The target is a bacterial enzyme, L-2-amino-thiazoline-4-carboxylic acid hydrolase. The site is a mostly helical surface that mixes nonpolar and charged side chains, bordered by a proline-rich loop near the N-terminus.

Target sequence: MNDASTSDDAGGRAPAASASAPTPVLPMIERRRIEAEILKEVYDTLKESHGVETAKLTIAEAVRRSSRAQAKRFADEARAMEGQTSLASFLALRPLWTMNGALEIEMIEETPSRLAYNVTRCRYAEMYRAMGLGEIGHLLSCQRDGTFCEGYDERLKLTRTQTLMQGASHCDFRYVYESTERTGGK

The starting design is a helical minibinder of 92 residues: SPVNEKEAKEYARELKALVREAAKERDLKAILEIIEAAGAVADRVEDKDVKKEFLRDVFKEVAKLGRKNFSRKELAEIREAAYFTVATVLHN

Each mutant is made from the template, the best design so far, and compared with it. All structures and changes in binding are computed, and none has been checked by measurement.

## Mutant 1: F84→G

Would the F84→G mutant bind the target better or worse than the template?

Result: Far worse, by prediction. In the binder's fourth helix, F84 rests against the target's P95 and L96. Glycine has no side chain to cover this nonpolar patch and tends to loosen helices, which may be why the mutant cannot be placed reliably on the target.

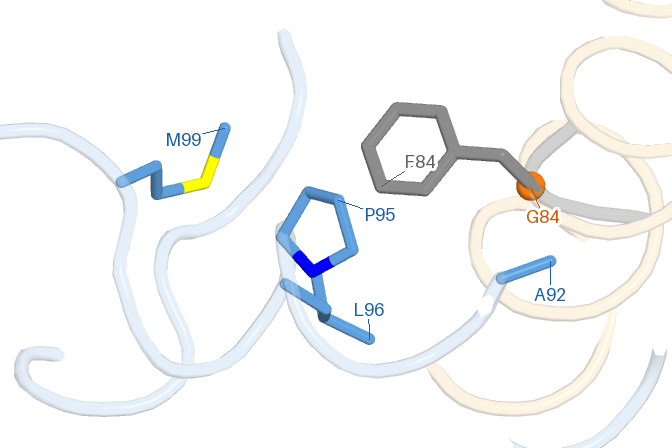
F84→G laid onto the template's pose, with the old side chain gray, the new residue orange and target residues A92, P95, L96 and M99 blue. Here and below, any dashes link polar atoms that lie close in one sampled model; the text goes by what most predictions agree on, which may be fewer bonds.

## Mutant 2: A30→G

Does the A30→G mutant gain or lose affinity?

Result: Neither; predicted affinity is about the same. This position in the binder's second helix makes no lasting contact with the target as alanine or as glycine. The template keeps A30.

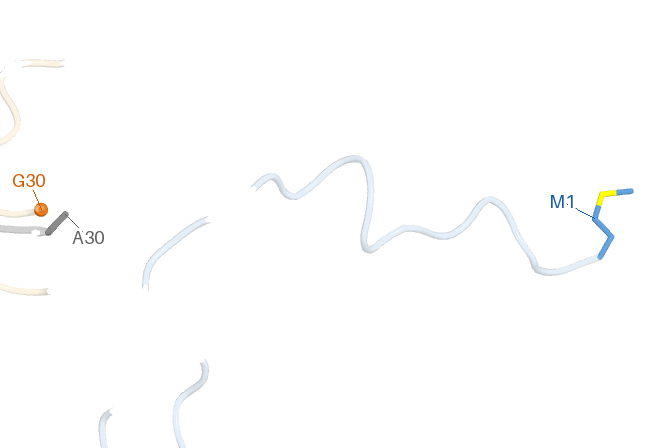
A30→G, shown with target residue M1.

## Mutant 3: Y83→Q

Will the target be bound less tightly after Y83→Q?

Result: Yes, far less tightly in the model. From the binder's fourth helix, Y83 lies against the target's A78, M81, E82, S89 and A92 and hydrogen-bonds to E82. With glutamine, no convincing complex forms. It can make hydrogen bonds too, but probably cannot replace the broad surface of the ring.

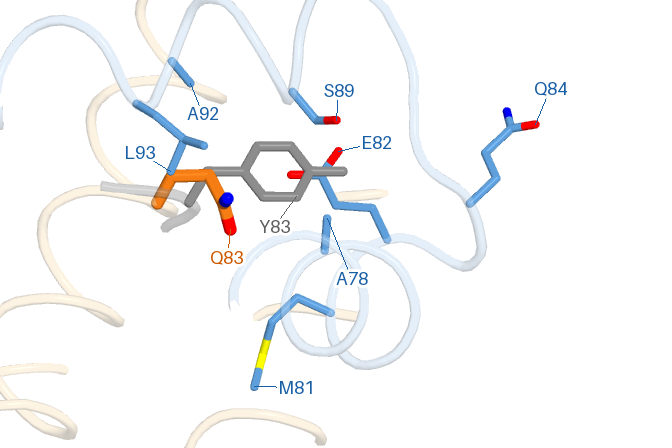
Y83→Q among target residues A78, M81, E82, S89 and A92.

## Mutant 4: K60→E

Does K60→E hurt or help binding?

Result: It hurts predicted binding badly. K60, in the binder's third helix, only grazes the target's A80 and M81, yet the mutant has no dependable bound position. Such light contact does not explain the loss, though repulsion from the target's E77 and E82 is a possibility.

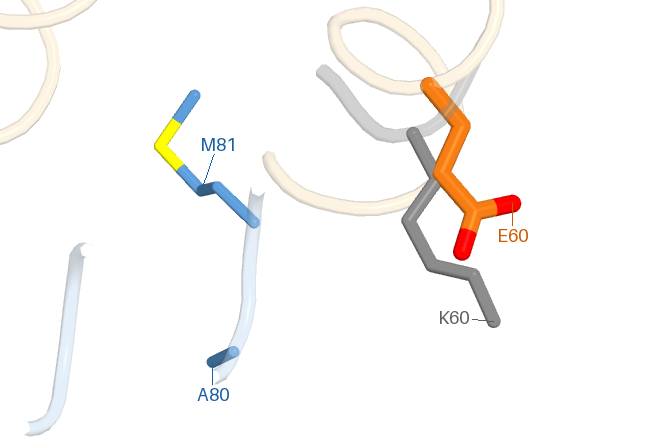
K60→E beside target residues A80 and M81.

## Mutant 5: F84→Y

Would the F84→Y mutant bind better or worse than the template?

Result: It is predicted to bind far worse. Tyrosine adds only a hydroxyl to the ring that meets the target's P95 and L96, but the binder's placement becomes uncertain. That nonpolar patch may offer neither room nor a partner for the hydroxyl.

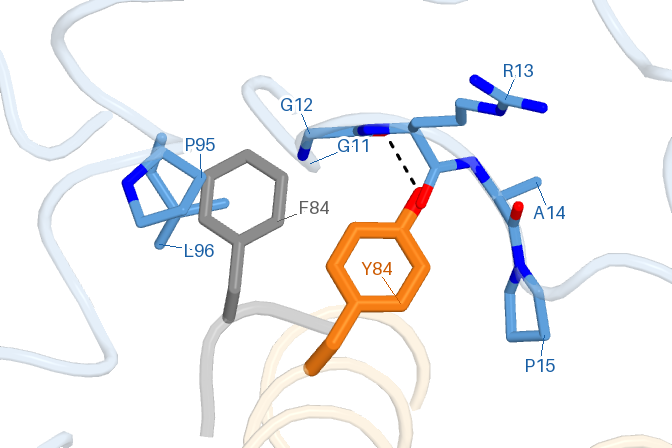
F84→Y, shown with target residues G11 to P15, P95 and L96.

## Mutant 6: Y83→T

Does the binder gain or lose affinity with Y83→T?

Result: It loses much of its computed affinity. No reliable arrangement replaces tyrosine's packing and its hydrogen bond to the target's E82. Threonine has a hydroxyl but little reach, and together with glutamine it suggests that this spot needs the large ring.

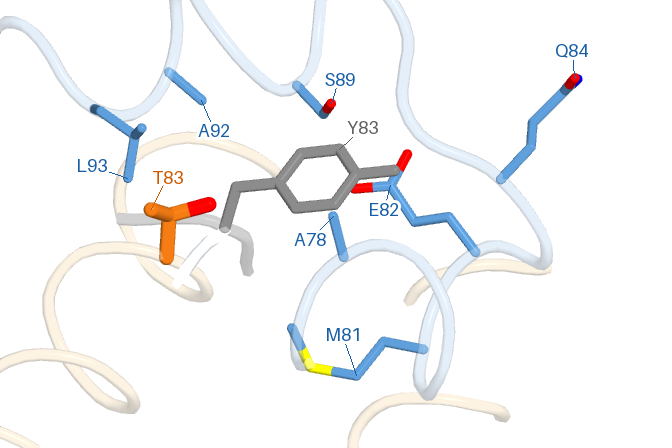
Y83→T among target residues A78, M81, E82, S89 and A92.

## Mutant 7: F59→R

Will the target be held less tightly after F59→R?

Result: Yes, a far looser hold is expected. F59, in the binder's third helix, leans on the target's M81, a favorable pairing of aromatic ring and methionine. The mutant does not dock convincingly, plausibly because arginine brings a charge to a nonpolar contact.

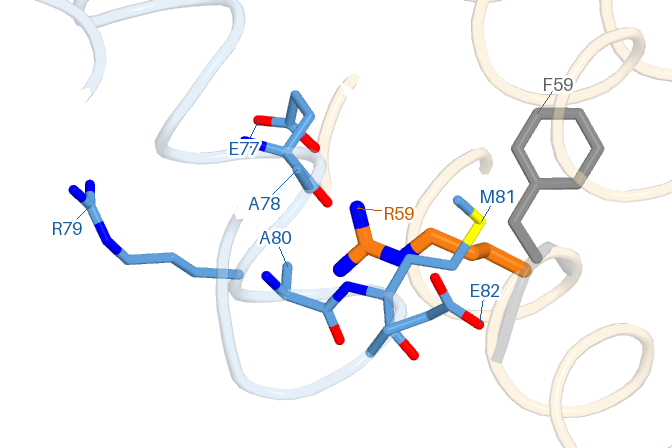
F59→R laid onto the template's pose, with target residues E77 to E82.

## Mutant 8: E36→I

Does E36→I hurt or help binding?

Result: It hurts greatly, according to the prediction. E36, in the binder's second helix, just brushes the target's P22, and isoleucine leaves the complex poorly defined. The contacts do not account for so large an effect. The starting design remains the template.

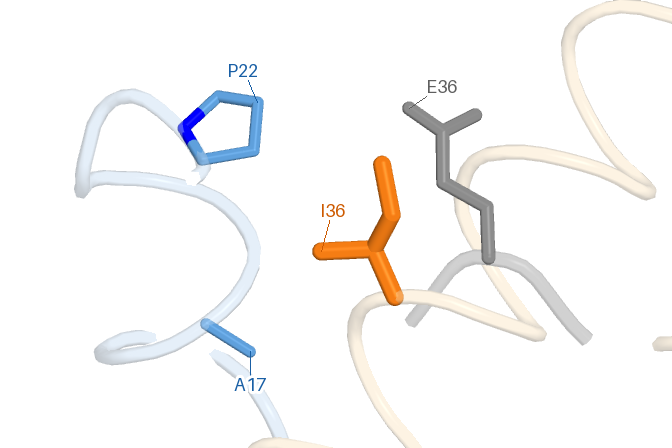
E36→I, shown with target residues A17 and P22.

## Mutant 9: T88→R

Would the T88→R mutant bind better or worse than the template?

Result: Far better, by prediction. In the binder's fourth helix, T88 touches only the target's V25, whereas arginine lies along P22, P24 and V25. A longer side chain may suit this loop.

The binder also shifts. Its A63 moves from the target's M81 to E82, and its R79 gains the target's A88 and S89, while its D43 and R56 stop packing against the target's T23 and E77, respectively. The benefit therefore cannot be assigned to any one contact. T88→R is carried into the template.

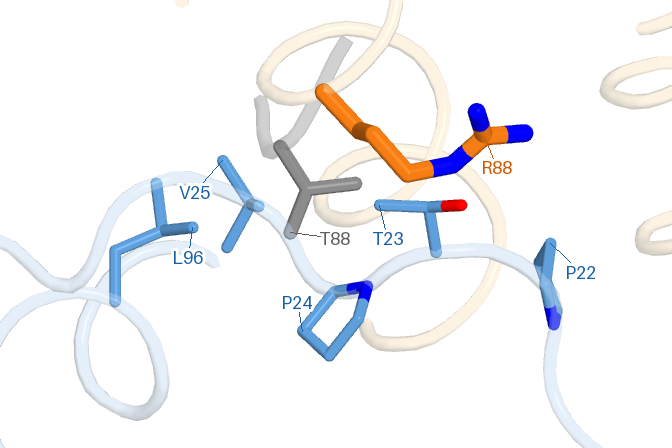
T88→R beside target residues P22 to V25 and L96.

## Mutant 10: K60→R

Does the K60→R mutant gain or lose affinity?

Result: It loses affinity in the model. Lysine skims the target's A80 and M81, and arginine only A80. The binder repositions, its A82, L90 and H91 picking up the target's M81, E77 and L26 backbone, respectively, while its R79 lets go of the target's A88, S89 and A92. The trade appears unfavorable despite the conserved charge, and K60 stays.

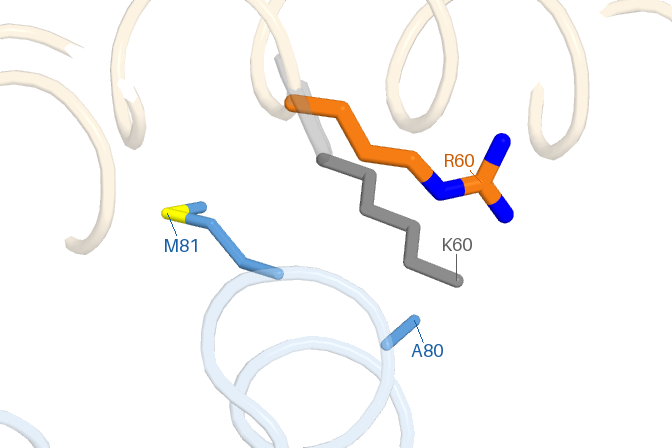
K60→R beside target residues A80 and M81.

## Mutant 11: R56→H

Will the target be bound less tightly after R56→H?

Result: No, tighter binding is predicted. In the binder's third helix, R56 forms a salt bridge with the target's E77 and touches A80. Histidine hydrogen-bonds to E77, keeps A80 and adds M81. Its compact ring seems to serve both the acidic residue and its nonpolar neighbors. R56→H joins T88→R in the template.

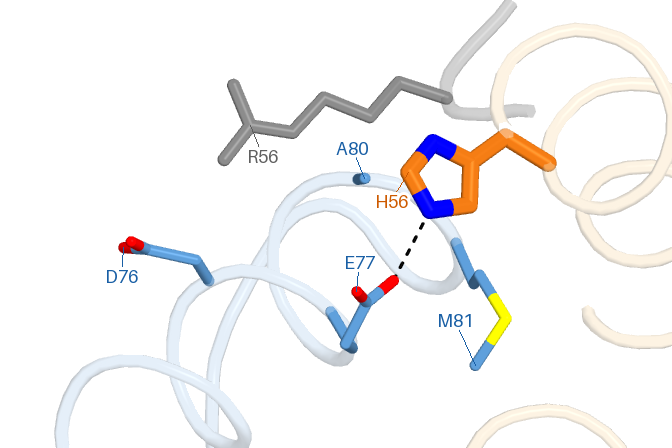
R56→H, shown with target residues D76, E77, A80 and M81.

## Mutant 12: R88→M

Does R88→M hurt or help binding?

Result: Neither, as modelled. Arginine spans the target's P22 to V25, while methionine meets only V25. The binder's F84 and N92 also lose the target's V25, and its H91 loses a backbone hydrogen bond to the target's R31. Arginine's charge and extra contacts thus seem dispensable, and length may be what sets both residues apart from threonine. The template keeps R88.

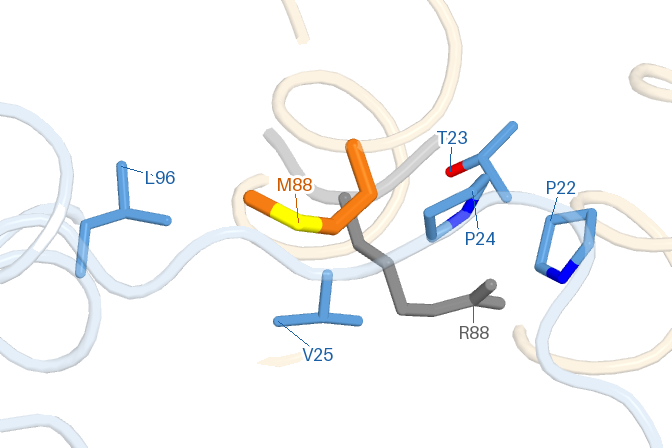
R88→M beside target residues P22 to V25 and L96.

## Mutant 13: K60→F

Would the K60→F mutant bind better or worse than the template?

Result: Neither; predicted binding is about the same. In this template, the binder's K60 sits against the target's A80 and M81. Phenylalanine meets only M81, which the binder's H56 no longer touches. Positive charge is apparently not essential here, but K60 is retained.

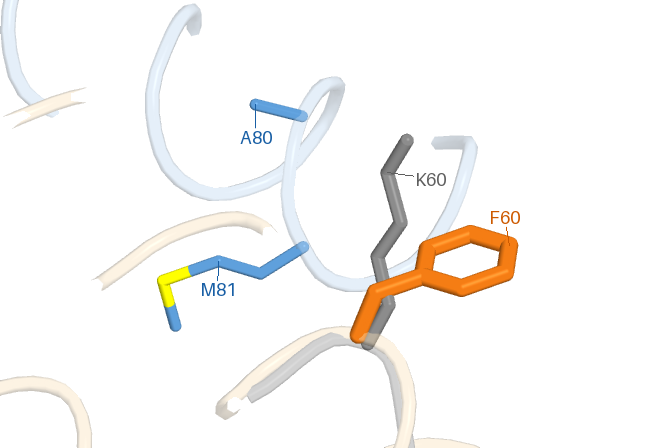
K60→F beside target residues A80 and M81.

## Mutant 14: H91→E

Does the binder gain or lose affinity with H91→E?

Result: Predicted affinity falls steeply. In the binder's terminal loop, H91 now lies against the target's R73 and E77, hydrogen-bonds to E77 and reaches the target's R31 through a backbone hydrogen bond. Glutamate yields no trustworthy complex, probably because it sets a negative charge beside E77.

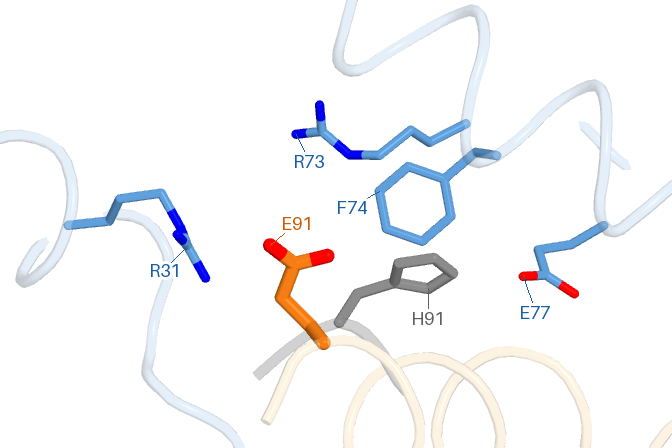
H91→E laid onto the template's pose, with target residues R31, R73, F74 and E77.

## Mutant 15: A37→M

Will the target be held less tightly after A37→M?

Result: No, about equally tightly in the model. A37, in the binder's second helix, scarcely reaches the target's A14 and P15, and methionine finds no consistent partner. The substitution is not carried forward.

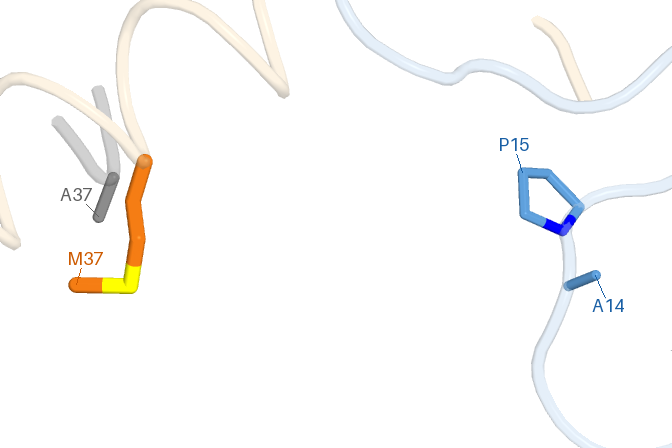
A37→M, shown with target residues A14 and P15.

## What this target wants

The best design overall is R56→H/T88→R, with a confidently modelled interface and far better predicted binding than the start.

Final sequence: SPVNEKEAKEYARELKALVREAAKERDLKAILEIIEAAGAVADRVEDKDVKKEFLHDVFKEVAKLGRKNFSRKELAEIREAAYFTVARVLHN

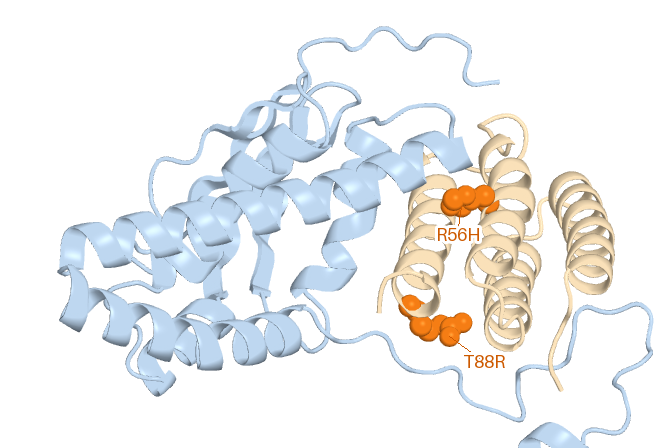
The whole final complex, with the target pale blue, the binder pale orange and the side chains from R56→H/T88→R as orange spheres.

The predictions favor an aromatic core on the binder's third and fourth helices: F59 against the target's M81, Y83 among its helical residues with a hydrogen bond to E82, and F84 on its nonpolar patch around L96. Around that core, they favor histidines at binder positions 56 and 91, both hydrogen-bonded to the target's E77, and a long side chain at 88, arginine or methionine, against the target's V25.

They argue against removing the binder's rings at 59, 83 or 84, adding a hydroxyl at 84, or placing glutamate at 60 or 91. Light contact is no guarantee of freedom either: A30→G, A37→M and K60→F are tolerated, but predicted binding suffers with K60→R and suffers greatly with E36→I.